# A nanobody against the pyocin activator PrtN

A phenylalanine on a helix near the start of the chain was the landmark of this site on PrtN, a pyocin activator protein from Burkholderiaceae. The binder was a nanobody, numbered here sequentially rather than by an antibody scheme. All structures and binding outcomes were computed, and none was measured.

Target sequence: MNTVFLLMAQFGARAVIPIEEVQKAYFSHLEVDKLLAKVSRGDIPLPVVSAERSRKSARGVHLQDLAEYIDAQRAAAVRERNQFCGLK

Starting nanobody: QVQLQESGGGLVQAGGSLRLSCAASGTTISRVISGWYRQAPGKEREFVATISSDGSTFYADSVKGRFTISRDNAKNTVYLQMNSLKPEDTAVYYCAVLDLSRPPEDYWGQGTQVTVSS

Here is the predicted structure of the unmutated complex.
């Protein structure tokens, strides 16, 4: 299943998804400020962009970048499971 | 300068069919992701269907088996064939395009009304 299609169903046809919506959907265990701090120091490899025409604190994520992050996290989890179970 | 023009909406009895069209200019639909969304009165806009540049399609569960998204690259037009229409399908239907180039852009039409009477 194509992750971009799932995100278009979830968030609509939006090139940039507001960080608050991303946080609620995929990082509900973190407050937005903590999410942004983890992104800033490289702990979460998810590019965050600022909307130049928005308020100072407006941040977002390109839909394609979120799709790639989700796919990468799923692939890493599958590899870890396979190593634990002796599968490849 | 991207423009999306929907047409084909109207009033139809339950069980009937309609075909929506979305004519695009300023973008090439074979190179972007196209989709249909709908919004009923008092409800949030909801996903209906998408077609990617490679022709892959994806549908909301509520329309699977009844609606078909397609495109004609020569006419630069995306279609939504809607069969077995129900009163619950009554909504304004919007065409949308997502261009994932850099920078990525999204574009929306102004919508076409579909009304399904019982």
């Amino acid at each position: 299943m194509n992750t971009v299609f799932l995100l278009m169903a979830q968030f609509g046809a939006r090139a940039v998804i507001p960080i608050e919506e991303v946080q609620k959907a995929y990082f509900s265990h973190l407050e937005v400020d903590k999410l942004l701090a983890k992104v800033s120091r490289g702990d979460i490899p998810l590019p965050v962009v600022s909307a130049e025409r928005s308020r100072k604190s407006a941040r977002g994520v390109h839909l394609q970048d979120l799709a790639e992050y989700i796919d990468a996290q799923r692939a890493a989890a599958v590899r870890e499971r396979n190593q634990f179970c002796g599968l490849k | 300068q991207v423009q999306l023009q929907e047409s084909g909406g109207g009033l139809v009895q339950a069980g009937g069919s309609l075909r929506l069209s979305c004519a695009a200019s300023g973008t090439t639909i074979s190179r972007v992701i196209s989709g249909w969304y709908r919004q009923a009165p008092g409800k949030e806009r909801e996903f209906v269907a998408t077609i990617s540049s490679d022709g892959s399609t994806f549908y909301a569960d509520s329309v699977k088996g009844r609606f078909t998204i397609s495109r004609d690259n020569a006419k630069n037009t995306v279609y939504l064939q809607m069969n077995s229409l129900k009163p619950e399908d009554t909504a304004v239907y919007y065409c949308a395009v997502l261009d994932l180039s850099r920078p990525p852009e999204d574009y929306w039409g102004q919508g076409t009304q579909v009304t399904v009477s019982s």

The nanobody's CDR2 lay against target Phe5, while CDR3 reached the loop from Ala13 to Ala15, along with His62 to Gln64. Each candidate carried replacements in the binder and was compared with the baseline, the best design up to that point.

## 1. Positions 52 and 106

The first candidate changed serine 52 to glycine and aspartate 106 to phenylalanine. Ser52 had touched target Phe5, while Asp106 had rested against Ala13 and Arg14 and hydrogen-bonded to the Ala15 backbone. With these replacements, predicted affinity fell sharply, and no reliable pose emerged. Losing a negative charge beside Arg14 may have contributed.

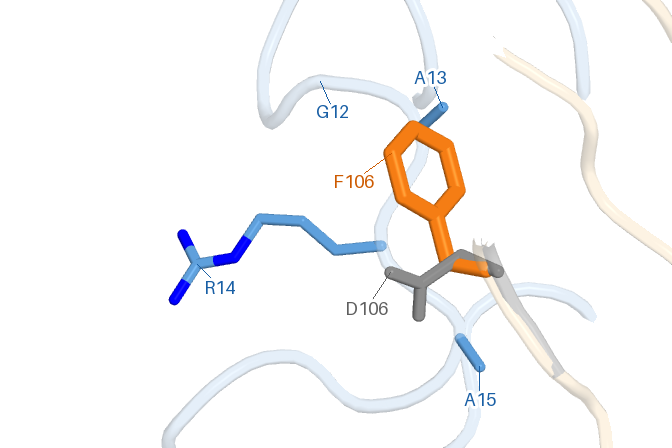
Aspartate 106 to phenylalanine, overlaid on the baseline pose near target Ala13 to Ala15, with the old side chain gray, the new one orange and the target blue. These views use one predicted model apiece and draw its polar contacts as dashes; only those that persist from model to model count as bonds in the text.

## 2. Positions 50 and 102

Next came threonine 50 to leucine and arginine 102 to proline. Thr50 had contacted target Phe5 and Met8; Arg102 had no consistent partner. The model suggested that the pair enhanced recognition, and it became the baseline. Leu50 kept both contacts, Pro102 made no steady ones, and binder Pro104 lost touch with Ala15. Leucine may have suited the hydrophobic helix face better, or proline may have stiffened CDR3.

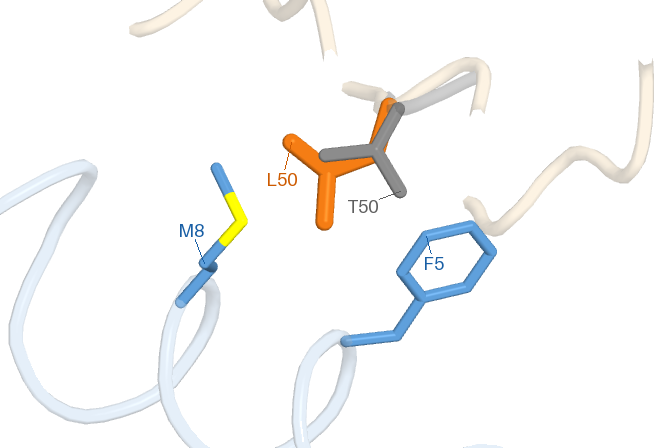
Threonine 50 to leucine beside target Phe5 and Met8.

## 3. Positions 51 and 106

Isoleucine 51 to arginine altered a residue without steady target contact, while aspartate 106 to tyrosine altered the partner of target Ala13 to Ala15. This candidate was predicted to bind far more loosely than the baseline. Its placement was uncertain. The ring may have crowded the target loop, or arginine may have disturbed the nanobody's own packing.

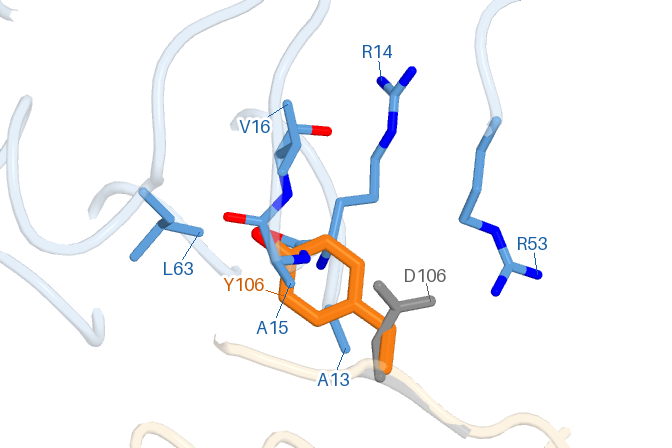
Aspartate 106 to tyrosine, overlaid on the baseline pose near target Ala13, Arg14 and Ala15.

## 4. Positions 33 and 58

This candidate combined isoleucine 33 to arginine with phenylalanine 58 to leucine. In the baseline, Ile33 of CDR1 touched target Phe5 and Met8, and Phe58 covered Met1, Phe5 and Leu6. Basically, the pair pushed predicted binding far downward. The model could not settle on a complex, perhaps because a hydrophobic patch now faced both a charge and a smaller side chain.

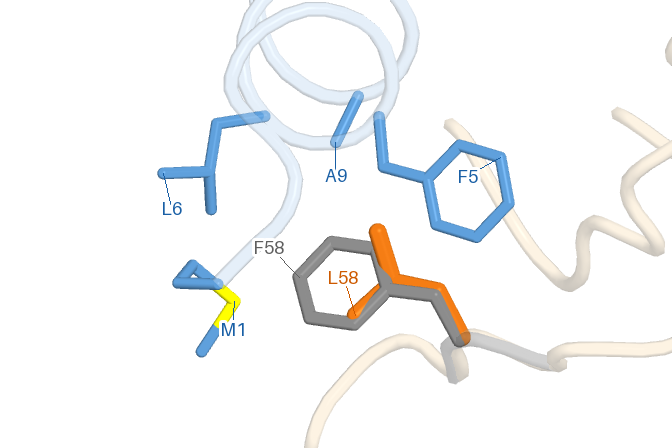
Phenylalanine 58 to leucine, overlaid on the baseline pose near target Met1, Phe5 and Leu6.

## 5. Positions 50 and 58

Leucine 50 to phenylalanine accompanied phenylalanine 58 to leucine, swapping two residues that shared target Phe5. Given this swap, predicted binding dropped. Phe50 added Ala9 to its Phe5 and Met8 contacts, but Leu58 held only Phe5. Binder Ile33 and Ser52 picked up Met1, which apparently did not make up for the lost coverage.

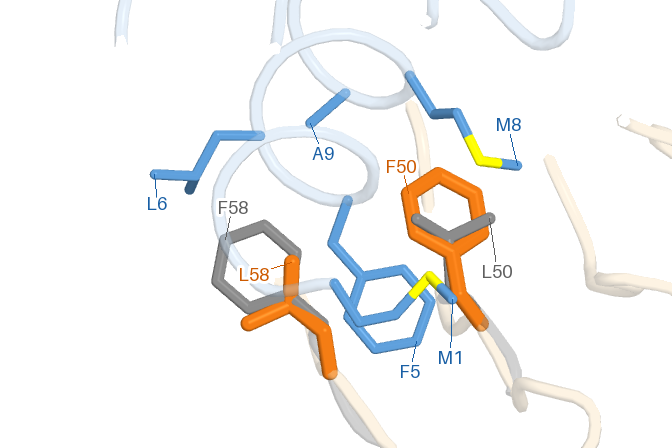
Leucine 50 to phenylalanine and phenylalanine 58 to leucine, facing target Met1, Phe5, Leu6, Met8 and Ala9.

## 6. Positions 52 and 106

Serine 52 to arginine, beside target Phe5, was paired with aspartate 106 to alanine, beside Arg14. For predicted binding, the combination was strongly detrimental. No dependable pose was found. Arginine may have been too long for its space, and alanine offered the target loop no charge.

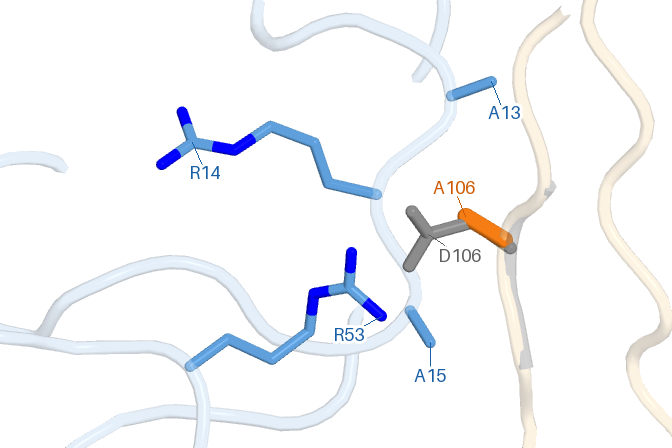
Aspartate 106 to alanine, overlaid on the baseline pose near target Ala13, Arg14 and Ala15.

## 7. Positions 100 and 106

Leucine 100 to isoleucine changed the contact with target Gln64, and aspartate 106 to glutamine changed the one with Ala13 to Ala15. With both, computed affinity fell steeply, leaving no trustworthy contacts to examine. Glutamine was polar but uncharged, and isoleucine branched closer to the backbone; either difference could have mattered.

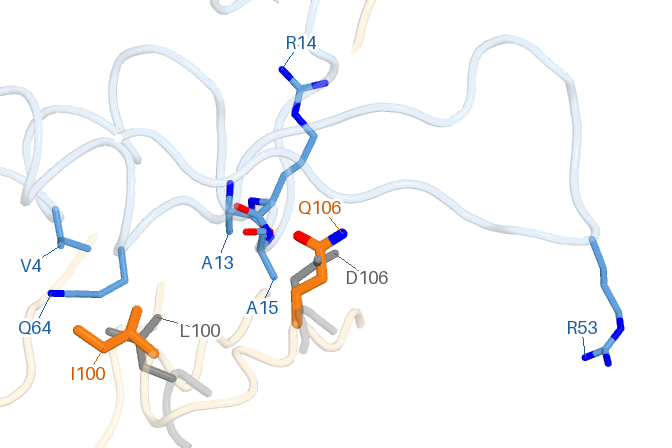
Aspartate 106 to glutamine and leucine 100 to isoleucine, with target Val4, Ala13 to Ala15 and Gln64.

## 8. Positions 33 and 105

Here the replacements were isoleucine 33 to phenylalanine and glutamate 105 to serine. Ile33 had met target Phe5 and Met8, whereas Glu105 only grazed Ala15. The model suggested improved recognition, and this candidate became the baseline. Phe33 kept both contacts and added Val4, which binder Leu100 also reached; Ser105 stayed peripheral. Fuller coverage of the helix was a plausible reason, although the ring was not tested alone.

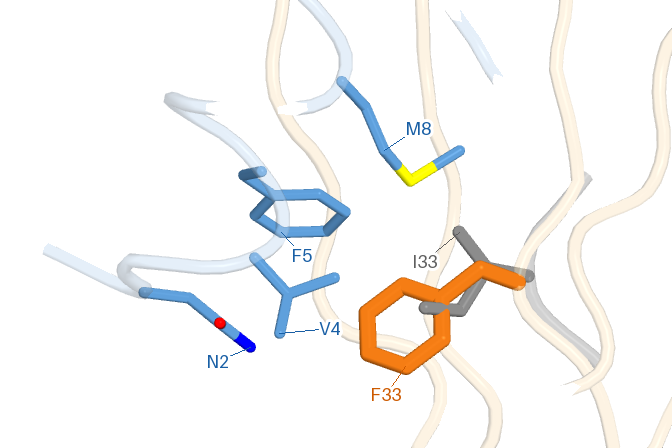
Isoleucine 33 to phenylalanine among target Asn2, Val4, Phe5 and Met8.

## 9. Positions 58 and 98

Phenylalanine 58 to tryptophan enlarged the ring over target Met1, Phe5 and Leu6. Leucine 98 to lysine replaced a residue nestled among Met8, Ala15 and Leu63. Binding was predicted to be far looser, with no convincing pose. Burying a charge among nonpolar groups was probably costly, and tryptophan may have fitted poorly too.

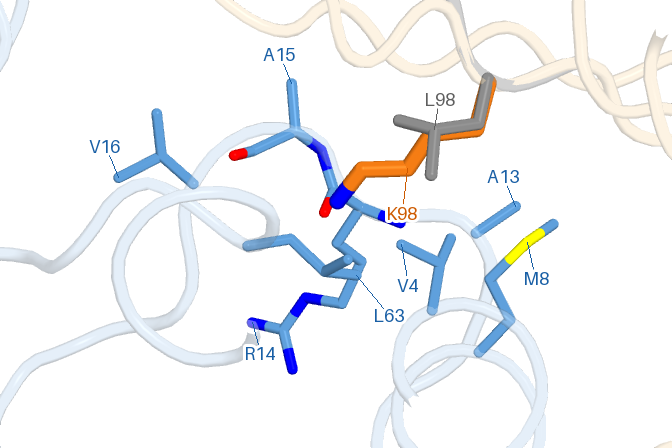
Leucine 98 to lysine, overlaid on the baseline pose near target Met8, Ala15 and Leu63.

## 10. Positions 50 and 52

Leucine 50 to isoleucine and serine 52 to threonine both affected neighbors of target Phe5, with Leu50 also touching Met8. Together they drove predicted binding far down. Both positions kept their partners, and binder Asp106 even gained packing against Ala15, so the contacts did not explain the loss.

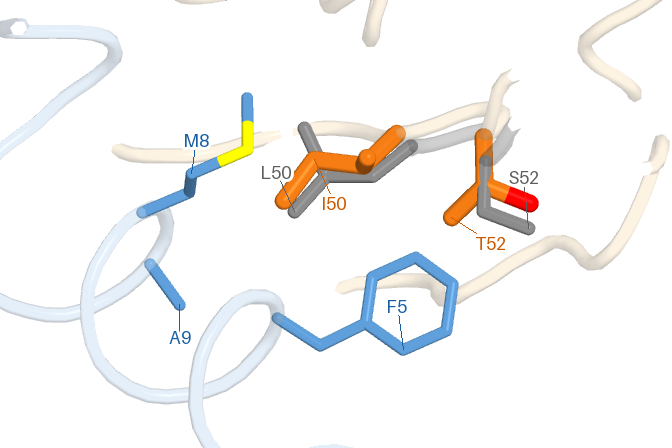
Leucine 50 to isoleucine and serine 52 to threonine beside target Phe5, Met8 and Ala9.

## 11. Positions 104 and 106

Proline 104 to asparagine and aspartate 106 to valine altered CDR3 where it met target His62 and Ala13 to Ala15, respectively. Modelled binding dropped heavily, and the pose became unreliable. Removing proline may have loosened CDR3, while valine could not complement the charge of Arg14.

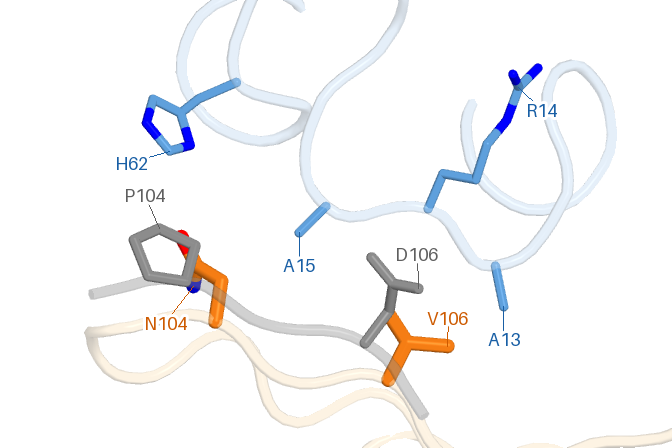
Aspartate 106 to valine and proline 104 to asparagine, with target Ala13 to Ala15 and His62.

## 12. Positions 52 and 58

Serine 52 to tyrosine came with phenylalanine 58 to methionine. Both old residues had touched target Phe5, and Phe58 also reached Met1 and Leu6. The pair was highly detrimental to expected binding and gave no credible complex. Crowding at 52 or losing the flat ring at 58 could have been responsible.

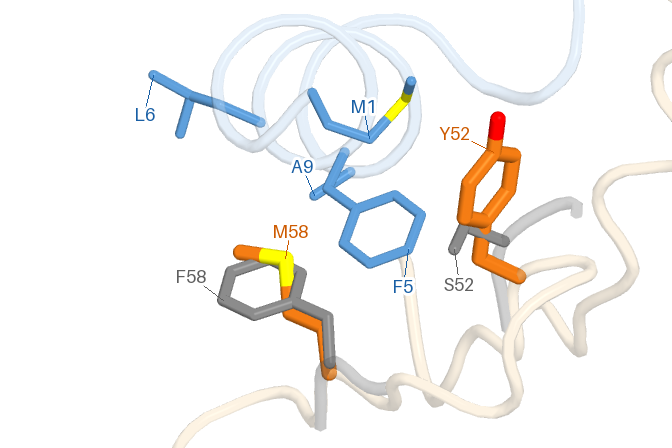
Phenylalanine 58 to methionine and serine 52 to tyrosine near target Met1, Phe5 and Leu6.

## 13. Positions 50 and 58

This candidate made leucine 50 to tyrosine, against target Phe5 and Met8, and phenylalanine 58 to tryptophan, against Met1, Phe5 and Leu6. With these replacements, predicted affinity fell a long way. The binder could not be placed with confidence, possibly because two enlarged side chains competed for room around Phe5.

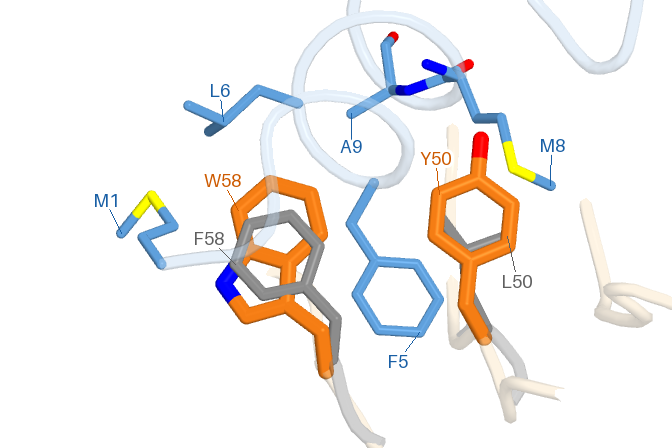
Phenylalanine 58 to tryptophan and leucine 50 to tyrosine near target Met1, Phe5, Leu6 and Met8.

## 14. Positions 56 and 100

Serine 56 to tyrosine was joined by leucine 100 to histidine. Ser56 had bordered target Phe5, and Leu100 had touched Val4 and Gln64. The model suggested that recognition was severely hindered, and offered no firm pose. Tyrosine may have been too bulky, or histidine too polar beside Val4.

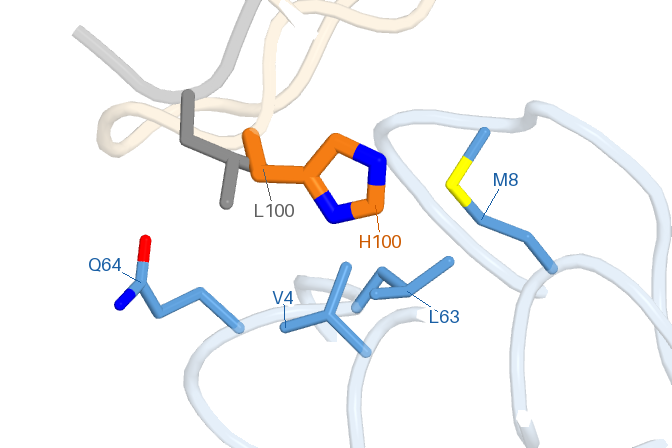
Leucine 100 to histidine, overlaid on the baseline pose near target Val4 and Gln64.

## 15. Positions 51 and 58

Isoleucine 51 to tyrosine changed a residue that only brushed target Phe5, and phenylalanine 58 to tyrosine added a hydroxyl to the ring over Met1, Phe5 and Leu6. Predicted binding was about on par with the baseline, which was retained. Tyr51 remained marginal and Tyr58 touched only Phe5. The level result despite lost contacts warned against judging by contacts alone.

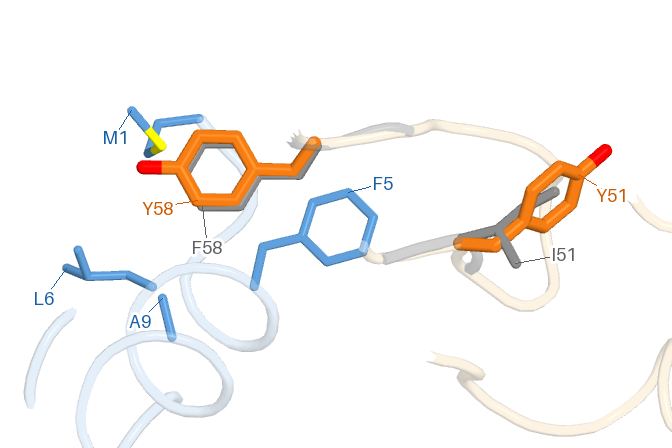
Phenylalanine 58 to tyrosine and isoleucine 51 to tyrosine near target Met1, Phe5 and Leu6.

## 16. Positions 33 and 58

Phenylalanine 33 to tyrosine, facing target Val4, Phe5 and Met8, was combined with phenylalanine 58 to tyrosine, facing Met1, Phe5 and Leu6. The pair pushed predicted binding upward and became the baseline. Both rings kept all their partners, and Tyr33 formed a hydrogen bond to target Asn2. That bond may have helped, though neither replacement was isolated.

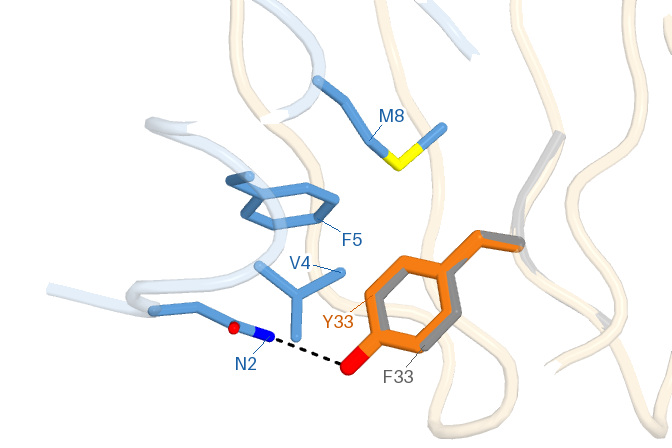
Phenylalanine 33 to tyrosine among target Asn2, Val4, Phe5 and Met8.

## 17. Positions 58 and 106

Tyrosine 58 to asparagine removed the ring over target Met1, Phe5 and Leu6, and aspartate 106 to glutamate lengthened the acid beside Ala13 to Ala15. Given these replacements, predicted binding dropped greatly. Glu106 preserved aspartate's contacts, including the hydrogen bond, while Asn58 retained only Phe5. This hinted at the missing ring, without clearing glutamate.

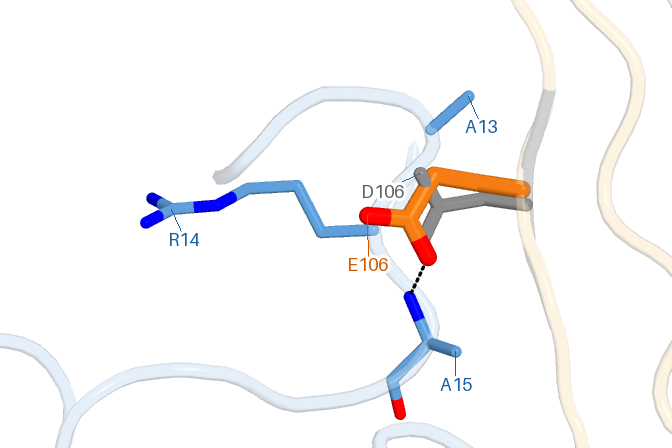
Aspartate 106 to glutamate beside target Ala13, Arg14 and Ala15.

## What the predictions favored

Candidate 16 was the best overall, with a confidently modelled interface and far better predicted binding than the start. It carried Tyr33, Leu50, Tyr58, Pro102 and Ser105.

Final nanobody: QVQLQESGGGLVQAGGSLRLSCAASGTTISRVYSGWYRQAPGKEREFVALISSDGSTYYADSVKGRFTISRDNAKNTVYLQMNSLKPEDTAVYYCAVLDLSPPPSDYWGQGTQVTVSS

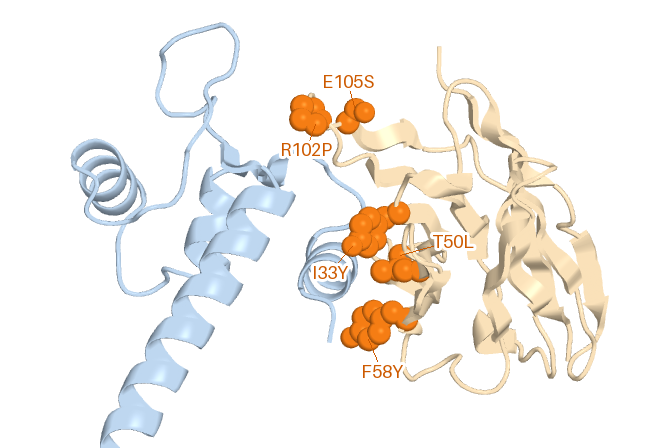
The final complex, with the target pale blue, the binder pale orange and side chains that differ from the start as orange spheres.

The predictions favored hydrophobic cover for the target helix around Phe5 and Met8. On the binder, that meant leucine at 50, phenylalanine or tyrosine at 58, and a ring at 33, with tyrosine there also reaching target Asn2. Small serines stayed at 52 and 56. In CDR3, Leu98 and Leu100 supplied nonpolar packing, Pro104 met target His62, and Asp106 lay beside Arg14 and bonded to the Ala15 backbone. Framework Tyr37 and Trp108 also hydrogen-bonded to the target backbone and Phe47 touched Ala9, but these were never varied.

Because replacements always came in pairs, the warnings applied to combinations. The predictions disfavored candidates with a positive charge at 33 or 98, tryptophan or a nonaromatic residue at 58, or any of the tested departures from Ser52, Ser56, Leu100, Pro104 and Asp106.